Designing a minibinder for a DUF6930 protein

How can a small helical protein hold a surface that is greasy in some places and polar in others? This site, on a DUF6930 domain-containing protein from Gammaproteobacteria, combines hydrophobic strands and helices with a loop rich in polar groups. A binder must cover the former while replacing any hydrogen bonds to water that it takes from the latter.

The target sequence is: MLGFINLELMLPIDPAQFTNNEAWLLLQLNDVPVQTTQDGDFNALAIMELSTGMIFGMEMVRVTESEMSEFQSRKLLAAAEAQAGSRPQQLFIDSERKADNVSSVATAMGISIERAPSDELAPLSREARDGFAAHISRGPP

The 66-residue starting binder is: DIIEILLKYYRFLSSILSGFSPKTAAEFLIQLYFIIFGGEPKLSPEEIEELEKKIEEEIKEYRKKQ

Co-folded model of the target and the binder:
């Protein structure tokens, strides 16, 4: 007997539905490229813990690249694991983001990839920005 | 103090930012501040130079620990 797929219940992504470190989100923090005088322009991609908004890692990805490289993906996910103390069950990614490398690395780590529409993920980017700002500002000197 | 906030971000991100010059790291941190807080930090040229010098010292300390 093969399993059943239940597609009738697509709940919106709600941080309150997750326990701590159950799920991560890969998100881009910047709307406009981060410009540097000497090294070109970058997008800032981060791993956010969904239940808390805690940022566990970040990478700078050149705007000329369509996605994070395999090396950067391994580095980002390893850094996030070290920060969190364990791996999540799920990694959420915007369905329109090209993310083959990070998805492949995460799958090899036993993490399930969950693709979700931009509309469902957009509110979480503000939560991540607010959580990141609050966390860093409150830290010891 | 905006410089101290930016240095806290640097320390959190030192594994990626220590591979760049202090100038590039400062530029990234200032723009990250804008992204997070929604407003450009008002830093004088002297304050930017101070930030770059402090980032240079952080790079030296990071490399000593490697």
């Amino acid at each position: 007997m093969l399993g059943f797929i239940n597609l009738e219940l697509m709940l919106p992504i709600d941080p309150a539905q997750f326990t701590n470190n159950e799920a991560w989100l890969l998100l881009q923090l910047n709307d406009v490229p981060v410009q540097t005088t000497q090294d070109g322009d970058f997008n800032a991609l981060a791993i956010m813990e969904l239940s808390t908004g805690m940022i566990f890692g970040m990478e700078m990805v050149r705007v000329t690249e369509s996605e994070m490289s395999e090396f950067q993906s391994r580095k980002l996910l390893a850094a996030a694991e070290a920060q969190a103390g364990s791996r999540p069950q799920q990694l959420f990614i915007d369905s329109e983001r090209k993310a083959d490398n990070v998805s492949s690395v995460a799958t090899a780590m036993g993490i399930s990839i969950e693709r979700a529409p931009s509309d469902e993920l957009a509110p979480l980017s503000r939560e991540a920005r607010d959580g990141f700002a609050a966390h860093i500002s409150r830290g010891p000197p | 103090d905006i410089i101290e906030i930016l240095l806290k971000y640097y320390r959190f991100l030192s594994s990626i930012l220590s591979g760049f010059s202090p100038k590039t790291a400062a530029e990234f941190l200032i723009q990250l501040y804008f992204i997070i807080f929604g407003g450009e930090p008002k830093l004088s040229p002297e304050e930017i130079e101070e930030l770059e010098k402090k980032i240079e010292e952080e790079i030296k300390e990071y490399r000593k620990k490697q």

All structures here are computed, and every effect on binding is a prediction from the modelled interface, not a measurement. Each variant is built on and compared with the baseline, the best design so far. Mutations are always in the binder.

Is a variant with Glu27Ala and Ile35Met a stronger or weaker binder than the starting design? Much weaker, by prediction. Glu27, in the binder's second helix, hydrogen-bonds to the side chain and backbone of target Thr37, which alanine cannot do. Further along that helix, Met35 gives up target Leu29, keeps Asn30, and reaches Val32 and Val34. The lost hydrogen bonds are a plausible cause, though either mutation could contribute.

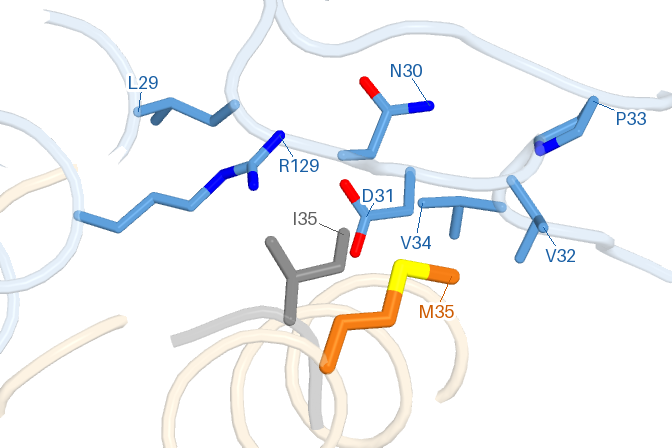
Ile35Met beside target Leu29, Asn30, Val32 and Val34, with the old side chain gray, the new one orange and target residues blue. Only one of the repeated predictions is pictured each time, with dashes for its possible hydrogen bonds; some don't hold up in repeat predictions, and the text doesn't count them.

What happens to binding with Ser21Phe and Glu27Asp? Predicted binding falls sharply, and the variant has no reliable pose. In the baseline, Ser21 in the binder's loop hydrogen-bonds to target Gln38, a role phenylalanine cannot fill. Aspartate keeps the charge of Glu27 but may be too short to reach target Thr37.

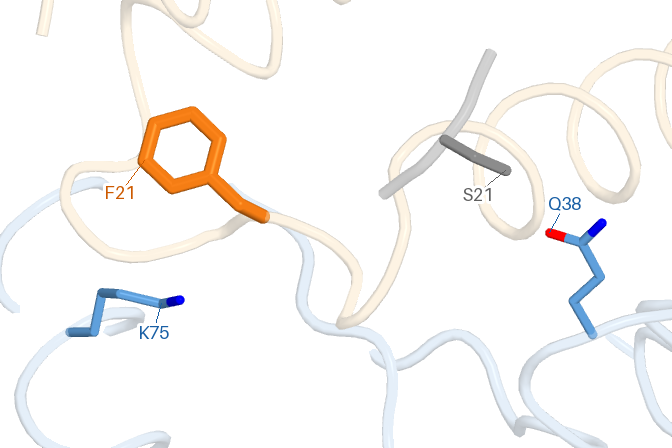
Ser21Phe laid onto the baseline pose, with target Gln38 and Lys75.

True or false: Phe20Tyr with Phe37Tyr would boost affinity. True, predicted affinity rises, and both mutations are carried forward. The binder's loop residue 20 still lies against target Asp39, Phe42 and Met60, and its residue 37 against target Ala133, so the contacts do not explain the gain. A hydroxyl may suit the partly polar surroundings of position 20, but no new hydrogen bond appears.

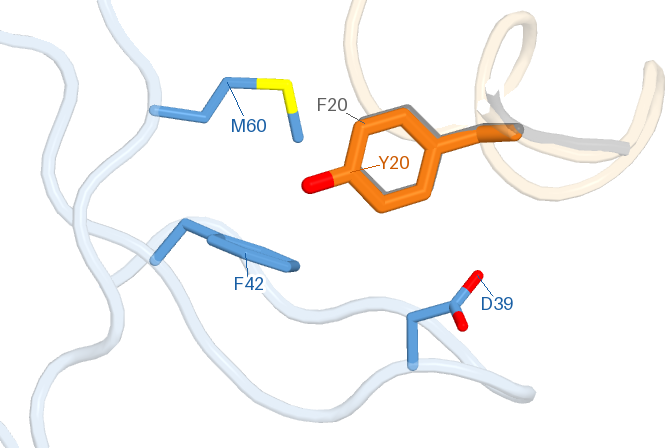
Phe20Tyr with target Asp39, Phe42 and Met60.

Do Ser14Ala and Ile16Thr make a stronger or weaker binder? Stronger in the model, and this becomes the baseline. Both lie in the first helix. Ile16 simply rests on target Met58 and Met60, whereas Thr16 hydrogen-bonds to the Met58 backbone and to Glu59 while still touching Met60. Threonine seems suited to a strand that offers both polar and greasy partners. Position 14 has no lasting target contact, although alanine could help by stabilizing the helix.

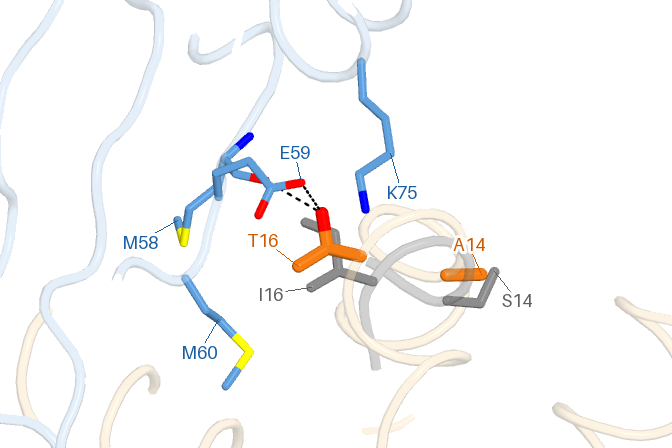
Ile16Thr and Ser14Ala with target Met58, Glu59, Met60 and Lys75.

Suppose we introduce Lys8Gly, Tyr20Phe and Ile55Leu: how does binding respond? It is predicted to decrease. Lys8 leans on target Ile136, which glycine hardly reaches, and glycine also tends to loosen a helix. Phe20 keeps the neighbors of Tyr20 but lacks its hydroxyl. The binder's position 55, in the third helix, stays clear of the target, so the other two mutations are likelier causes.

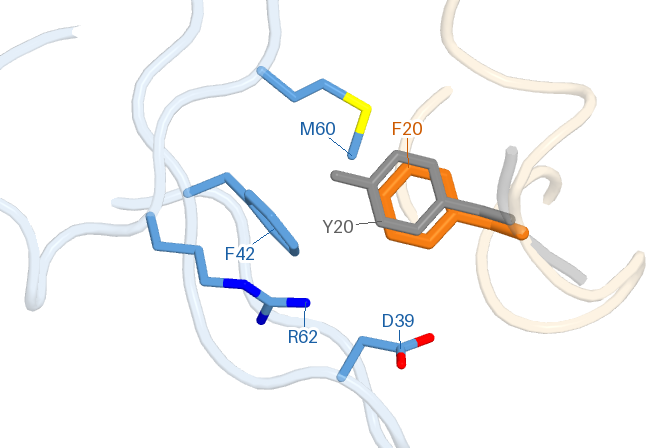
Tyr20Phe with target Asp39, Phe42, Met60 and Arg62.

True or false: Lys23Leu, Phe28Gly and Leu32Phe together would raise affinity. False; computed affinity plunges, and no dependable pose emerges. In the baseline's second helix, Lys23 lies along target Thr37 and Gln38, Phe28 covers target Val34, Ala44, Met58 and Met60, and Leu32 meets target Met58. Glycine at 28 probably leaves a hydrophobic hollow empty, and a new ring one turn away apparently cannot make up for the combined changes.

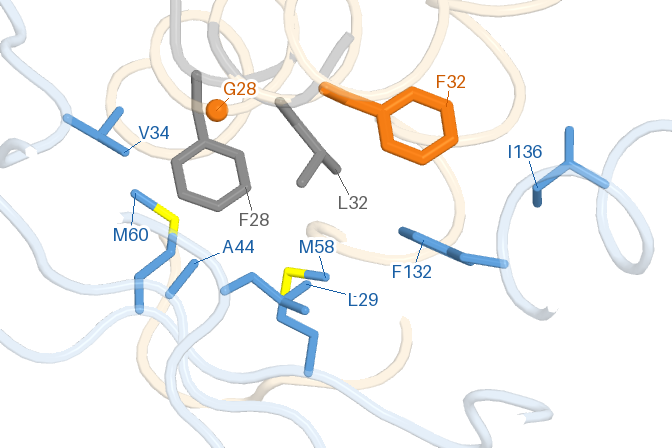
Phe28Gly and Leu32Phe laid onto the baseline pose, with target Val34, Ala44, Met58, Met60 and Phe132.

Is the variant with Glu27Arg and Phe28Ile stronger or weaker? It is predicted to be far weaker. Arg27 only grazes target Gln35 and Thr36, and the hydrogen bonds to Thr37 disappear, as expected when an acceptor gives way to a donor. Ile28 retains target Val34 and Met60 but misses Ala44 and Met58, suggesting that hydrophobicity without the ring's reach is not enough.

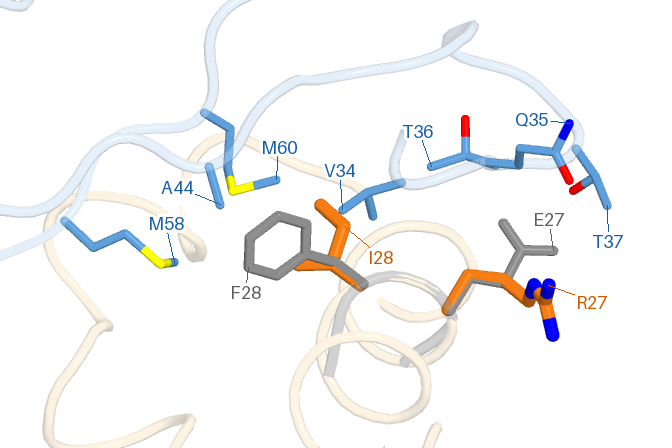
Phe28Ile and Glu27Arg with target Val34, Thr37, Ala44, Met58 and Met60.

What do Thr24His and Gln31Met do to binding? Modelled binding drops steeply, with no trustworthy pose to inspect. In the baseline's second helix, Thr24 fits against target Thr36 and hydrogen-bonds to Asp39, while Gln31 touches target Val34 and hydrogen-bonds to the Gln35 backbone. Histidine may be too bulky for the first role, and methionine lacks the amide for the second.

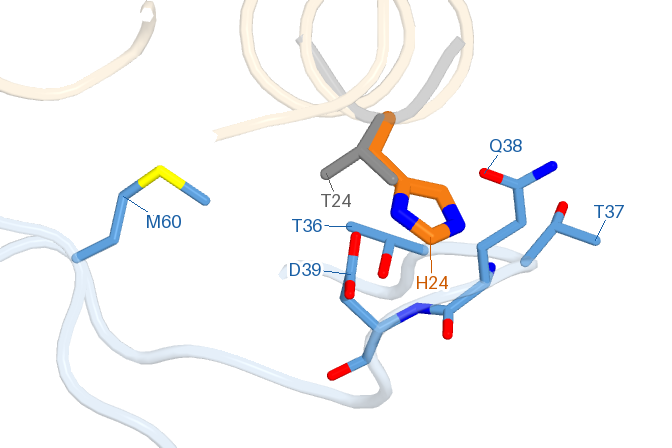
Thr24His laid onto the baseline pose, with target Thr36, Thr37, Gln38 and Asp39.

True or false: combining Lys8Gly, Tyr20Phe and Lys23Glu would improve affinity. False; predicted affinity goes down. Gly8 leaves target Ile136, Phe20 loses target Asp39, and Glu23 lets go of target Thr37 and Gln38. The binder shifts, and its Ser21 no longer hydrogen-bonds to target Gln38. A negative charge at 23 may be unwelcome near the target's acidic loop, but the other two mutations also appeared in an earlier unfavorable variant.

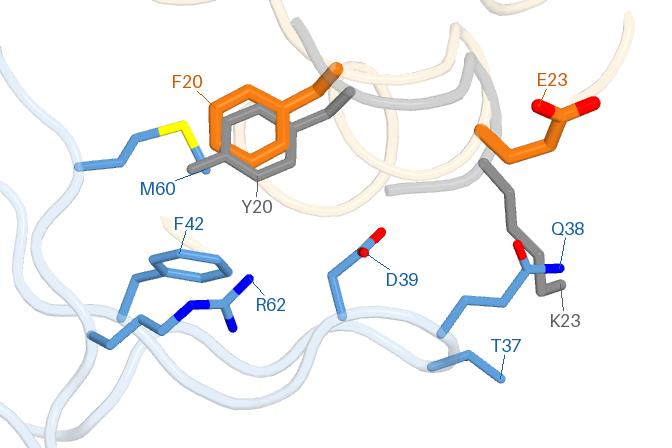
Tyr20Phe and Lys23Glu with target Thr37, Gln38, Asp39, Phe42 and Met60.

Does pairing Tyr20Phe with Ile35Ala give a stronger or weaker binder? Weaker, the model predicts. Phe20 has the same partners as Tyr20. Ala35 keeps target Asn30 but loses Leu29, which the binder's Leu32 now touches. Every variant restoring Phe20 has fallen behind so far, hinting that the hydroxyl matters, though this mutation never comes alone.

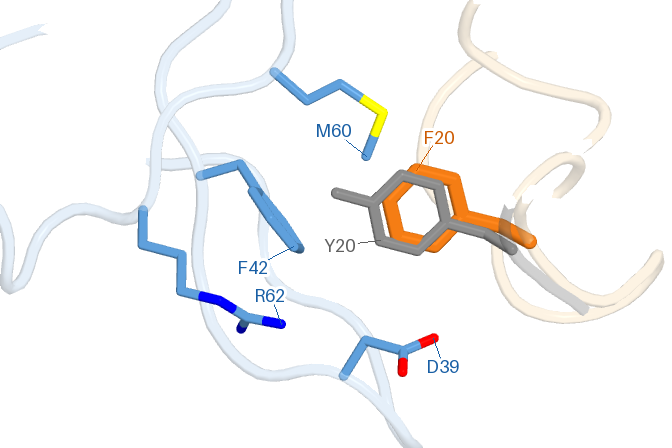
Tyr20Phe with target Asp39, Phe42, Met60 and Arg62.

If we make Tyr20Met and Gln31Leu, where does binding go? Far down in the prediction, and the binder cannot be placed with confidence. Methionine replaces the flat ring against target Phe42 and Met60 with a flexible chain. Leucine is close to glutamine in size, but its side chain cannot hydrogen-bond to the backbone of target Gln35. Either loss could be responsible.

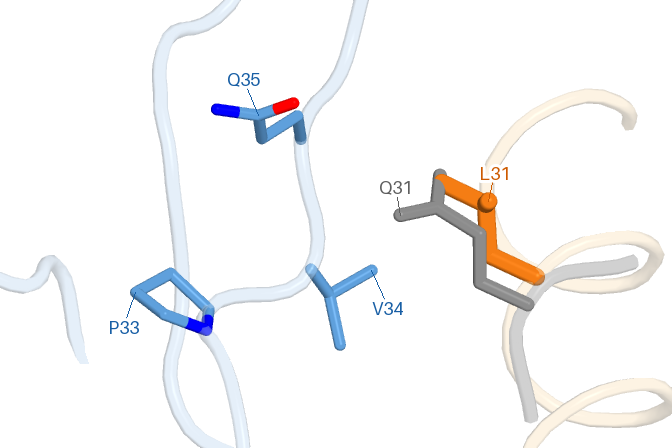
Gln31Leu with target Pro33, Val34 and Gln35.

True or false: Ser15Asp, Ile35Ala and Tyr37Phe would increase affinity. False; predicted affinity stays about level, and the baseline is kept. Asp15 loses the hydrogen bond from the binder's backbone to target Lys75, and Ala35 slips away from target Leu29 and Asn30. Meanwhile, Phe37 adds target Arg129 and Phe132 to its contact with Ala133, and the binder's Tyr9 hydrogen-bonds to the backbone of target Phe132. Gains may offset losses. Evidently neither Ile35 nor the Tyr37 hydroxyl is indispensable in this combination.

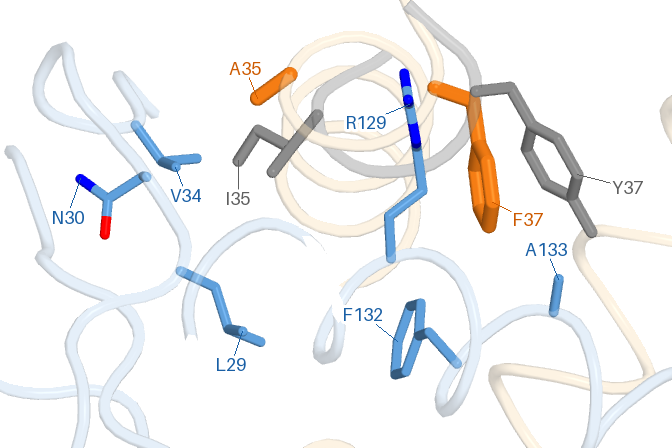
Tyr37Phe and Ile35Ala with target Leu29, Asn30, Arg129, Phe132 and Ala133.

Would Tyr20Arg with Ile36Gln bind more strongly or more weakly? More weakly, as computed. Arg20 forms a salt bridge with target Asp39 and keeps Phe42, but it loses Met60 and brings its positive charge close to target Arg62. At the end of the second helix, Ile36 sits on target Phe132 and Ala133, whereas polar Gln36 just brushes Asp130 and Ala133. Repulsion and lost packing may outweigh the salt bridge.

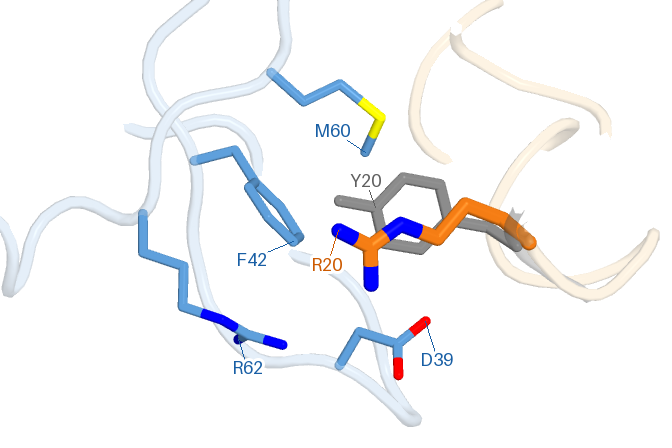
Tyr20Arg with target Asp39, Phe42, Met60 and Arg62.

How does binding change with Phe28Tyr and Gln31Glu? The model predicts a large decrease and finds no convincing pose. In the baseline arrangement, Tyr28 would put a hydroxyl among the nonpolar side chains of target Val34, Ala44, Met58 and Met60. Glu31 would lose the ability to donate a hydrogen bond, which may be how Gln31 holds the backbone of target Gln35. Similar shape can conceal quite different chemistry.

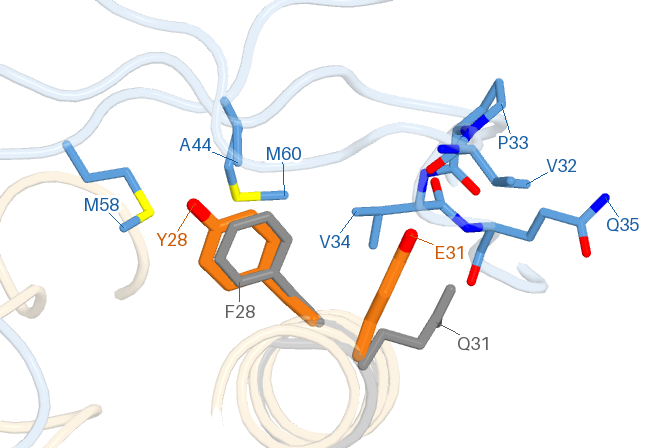
Phe28Tyr and Gln31Glu laid onto the baseline pose, with target Val34, Gln35, Ala44, Met58 and Met60.

True or false: Ile35Val plus Ile36Tyr would enhance affinity. False; affinity is expected to fall. The shorter Val35 only skims target Leu29 and Asn30. Tyr36 keeps target Phe132 and reaches Arg129, but both it and the binder's Tyr37 lose target Ala133. Since an earlier variant tolerated alanine at 35, the bulky ring at 36 is the likelier cause.

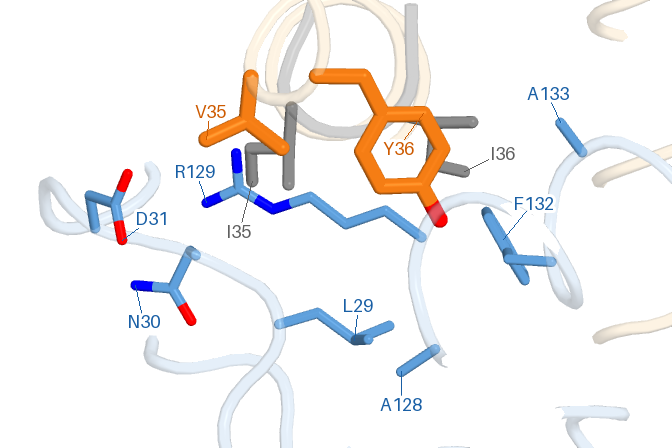
Ile36Tyr and Ile35Val with target Leu29, Asn30, Arg129, Phe132 and Ala133.

Is a variant with Tyr9Met, Phe12Glu and Leu13Phe stronger or weaker? Stronger by prediction, so these first-helix mutations are kept. Met9 preserves packing on target Phe132 and Ile136. Glu12 gives up the broad contacts of Phe12, including target Ile55, but stays against Phe132 and hydrogen-bonds to His135. Where Leu13 reached only target Met58, Phe13 also covers Ile55, Gly57 and Phe132. The new ring seems to take over part of the old ring's job, leaving position 12 free for a polar partner, though no mutation can be credited alone.

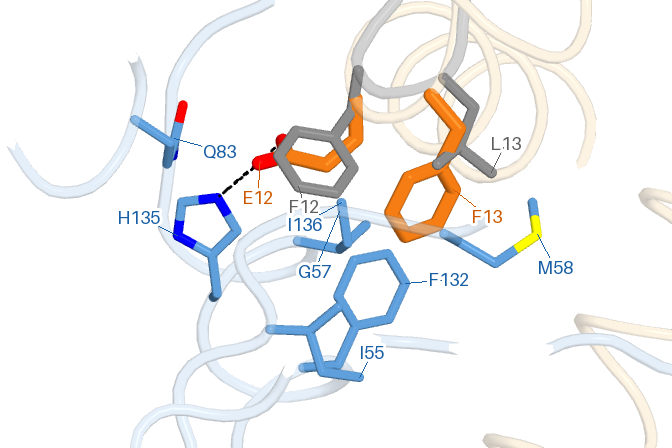
Phe12Glu and Leu13Phe with target Ile55, Gly57, Met58, Phe132 and His135.

That variant is the best overall and is predicted, with a confident interface, to bind far better than the start. It carries Tyr9Met, Phe12Glu, Leu13Phe, Ser14Ala, Ile16Thr, Phe20Tyr and Phe37Tyr.

Its sequence is: DIIEILLKMYREFASTLSGYSPKTAAEFLIQLYFIIYGGEPKLSPEEIEELEKKIEEEIKEYRKKQ

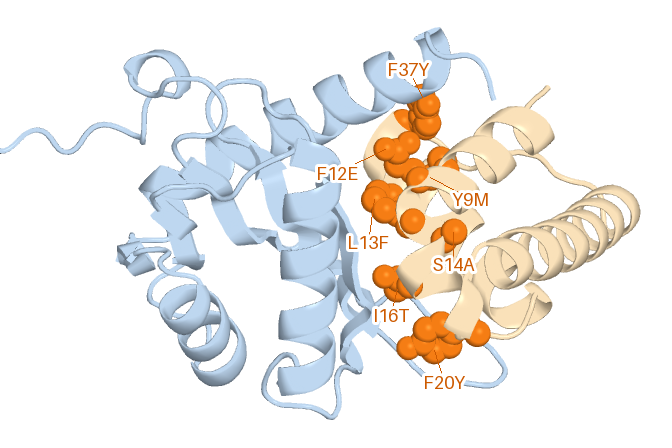
The final complex, with the target pale blue, the binder pale orange and side chains that differ from the start shown as orange spheres.

So what does this target want from a binder? Because the mutations came in groups, each preference is an inference. The predictions favor a hydrophobic center, with binder Phe28 over target Val34, Ala44, Met58 and Met60, and binder Phe13 between the target's strand and Phe132. Binder Met9 and Ile36 extend this nonpolar cover along the target helix bearing Phe132.

Around that center, the predictions favor precisely placed polar groups: binder Ser21 for target Gln38, Thr24 for Asp39, Glu27 for Thr37, Gln31 for the Gln35 backbone, Thr16 for the Met58 backbone, and Glu12 for His135. Tyrosine looks preferable at binder position 20, while 35 and 37 appear more forgiving.

The changes to avoid are replacing Phe28, altering the length, charge or hydrogen-bonding ability of Glu27 or Gln31, and adding bulk at 21 or 24. Glycine at 8, a positive charge at 20, a negative charge at 23, and glutamine or tyrosine at 36 also accompany weaker predicted binding.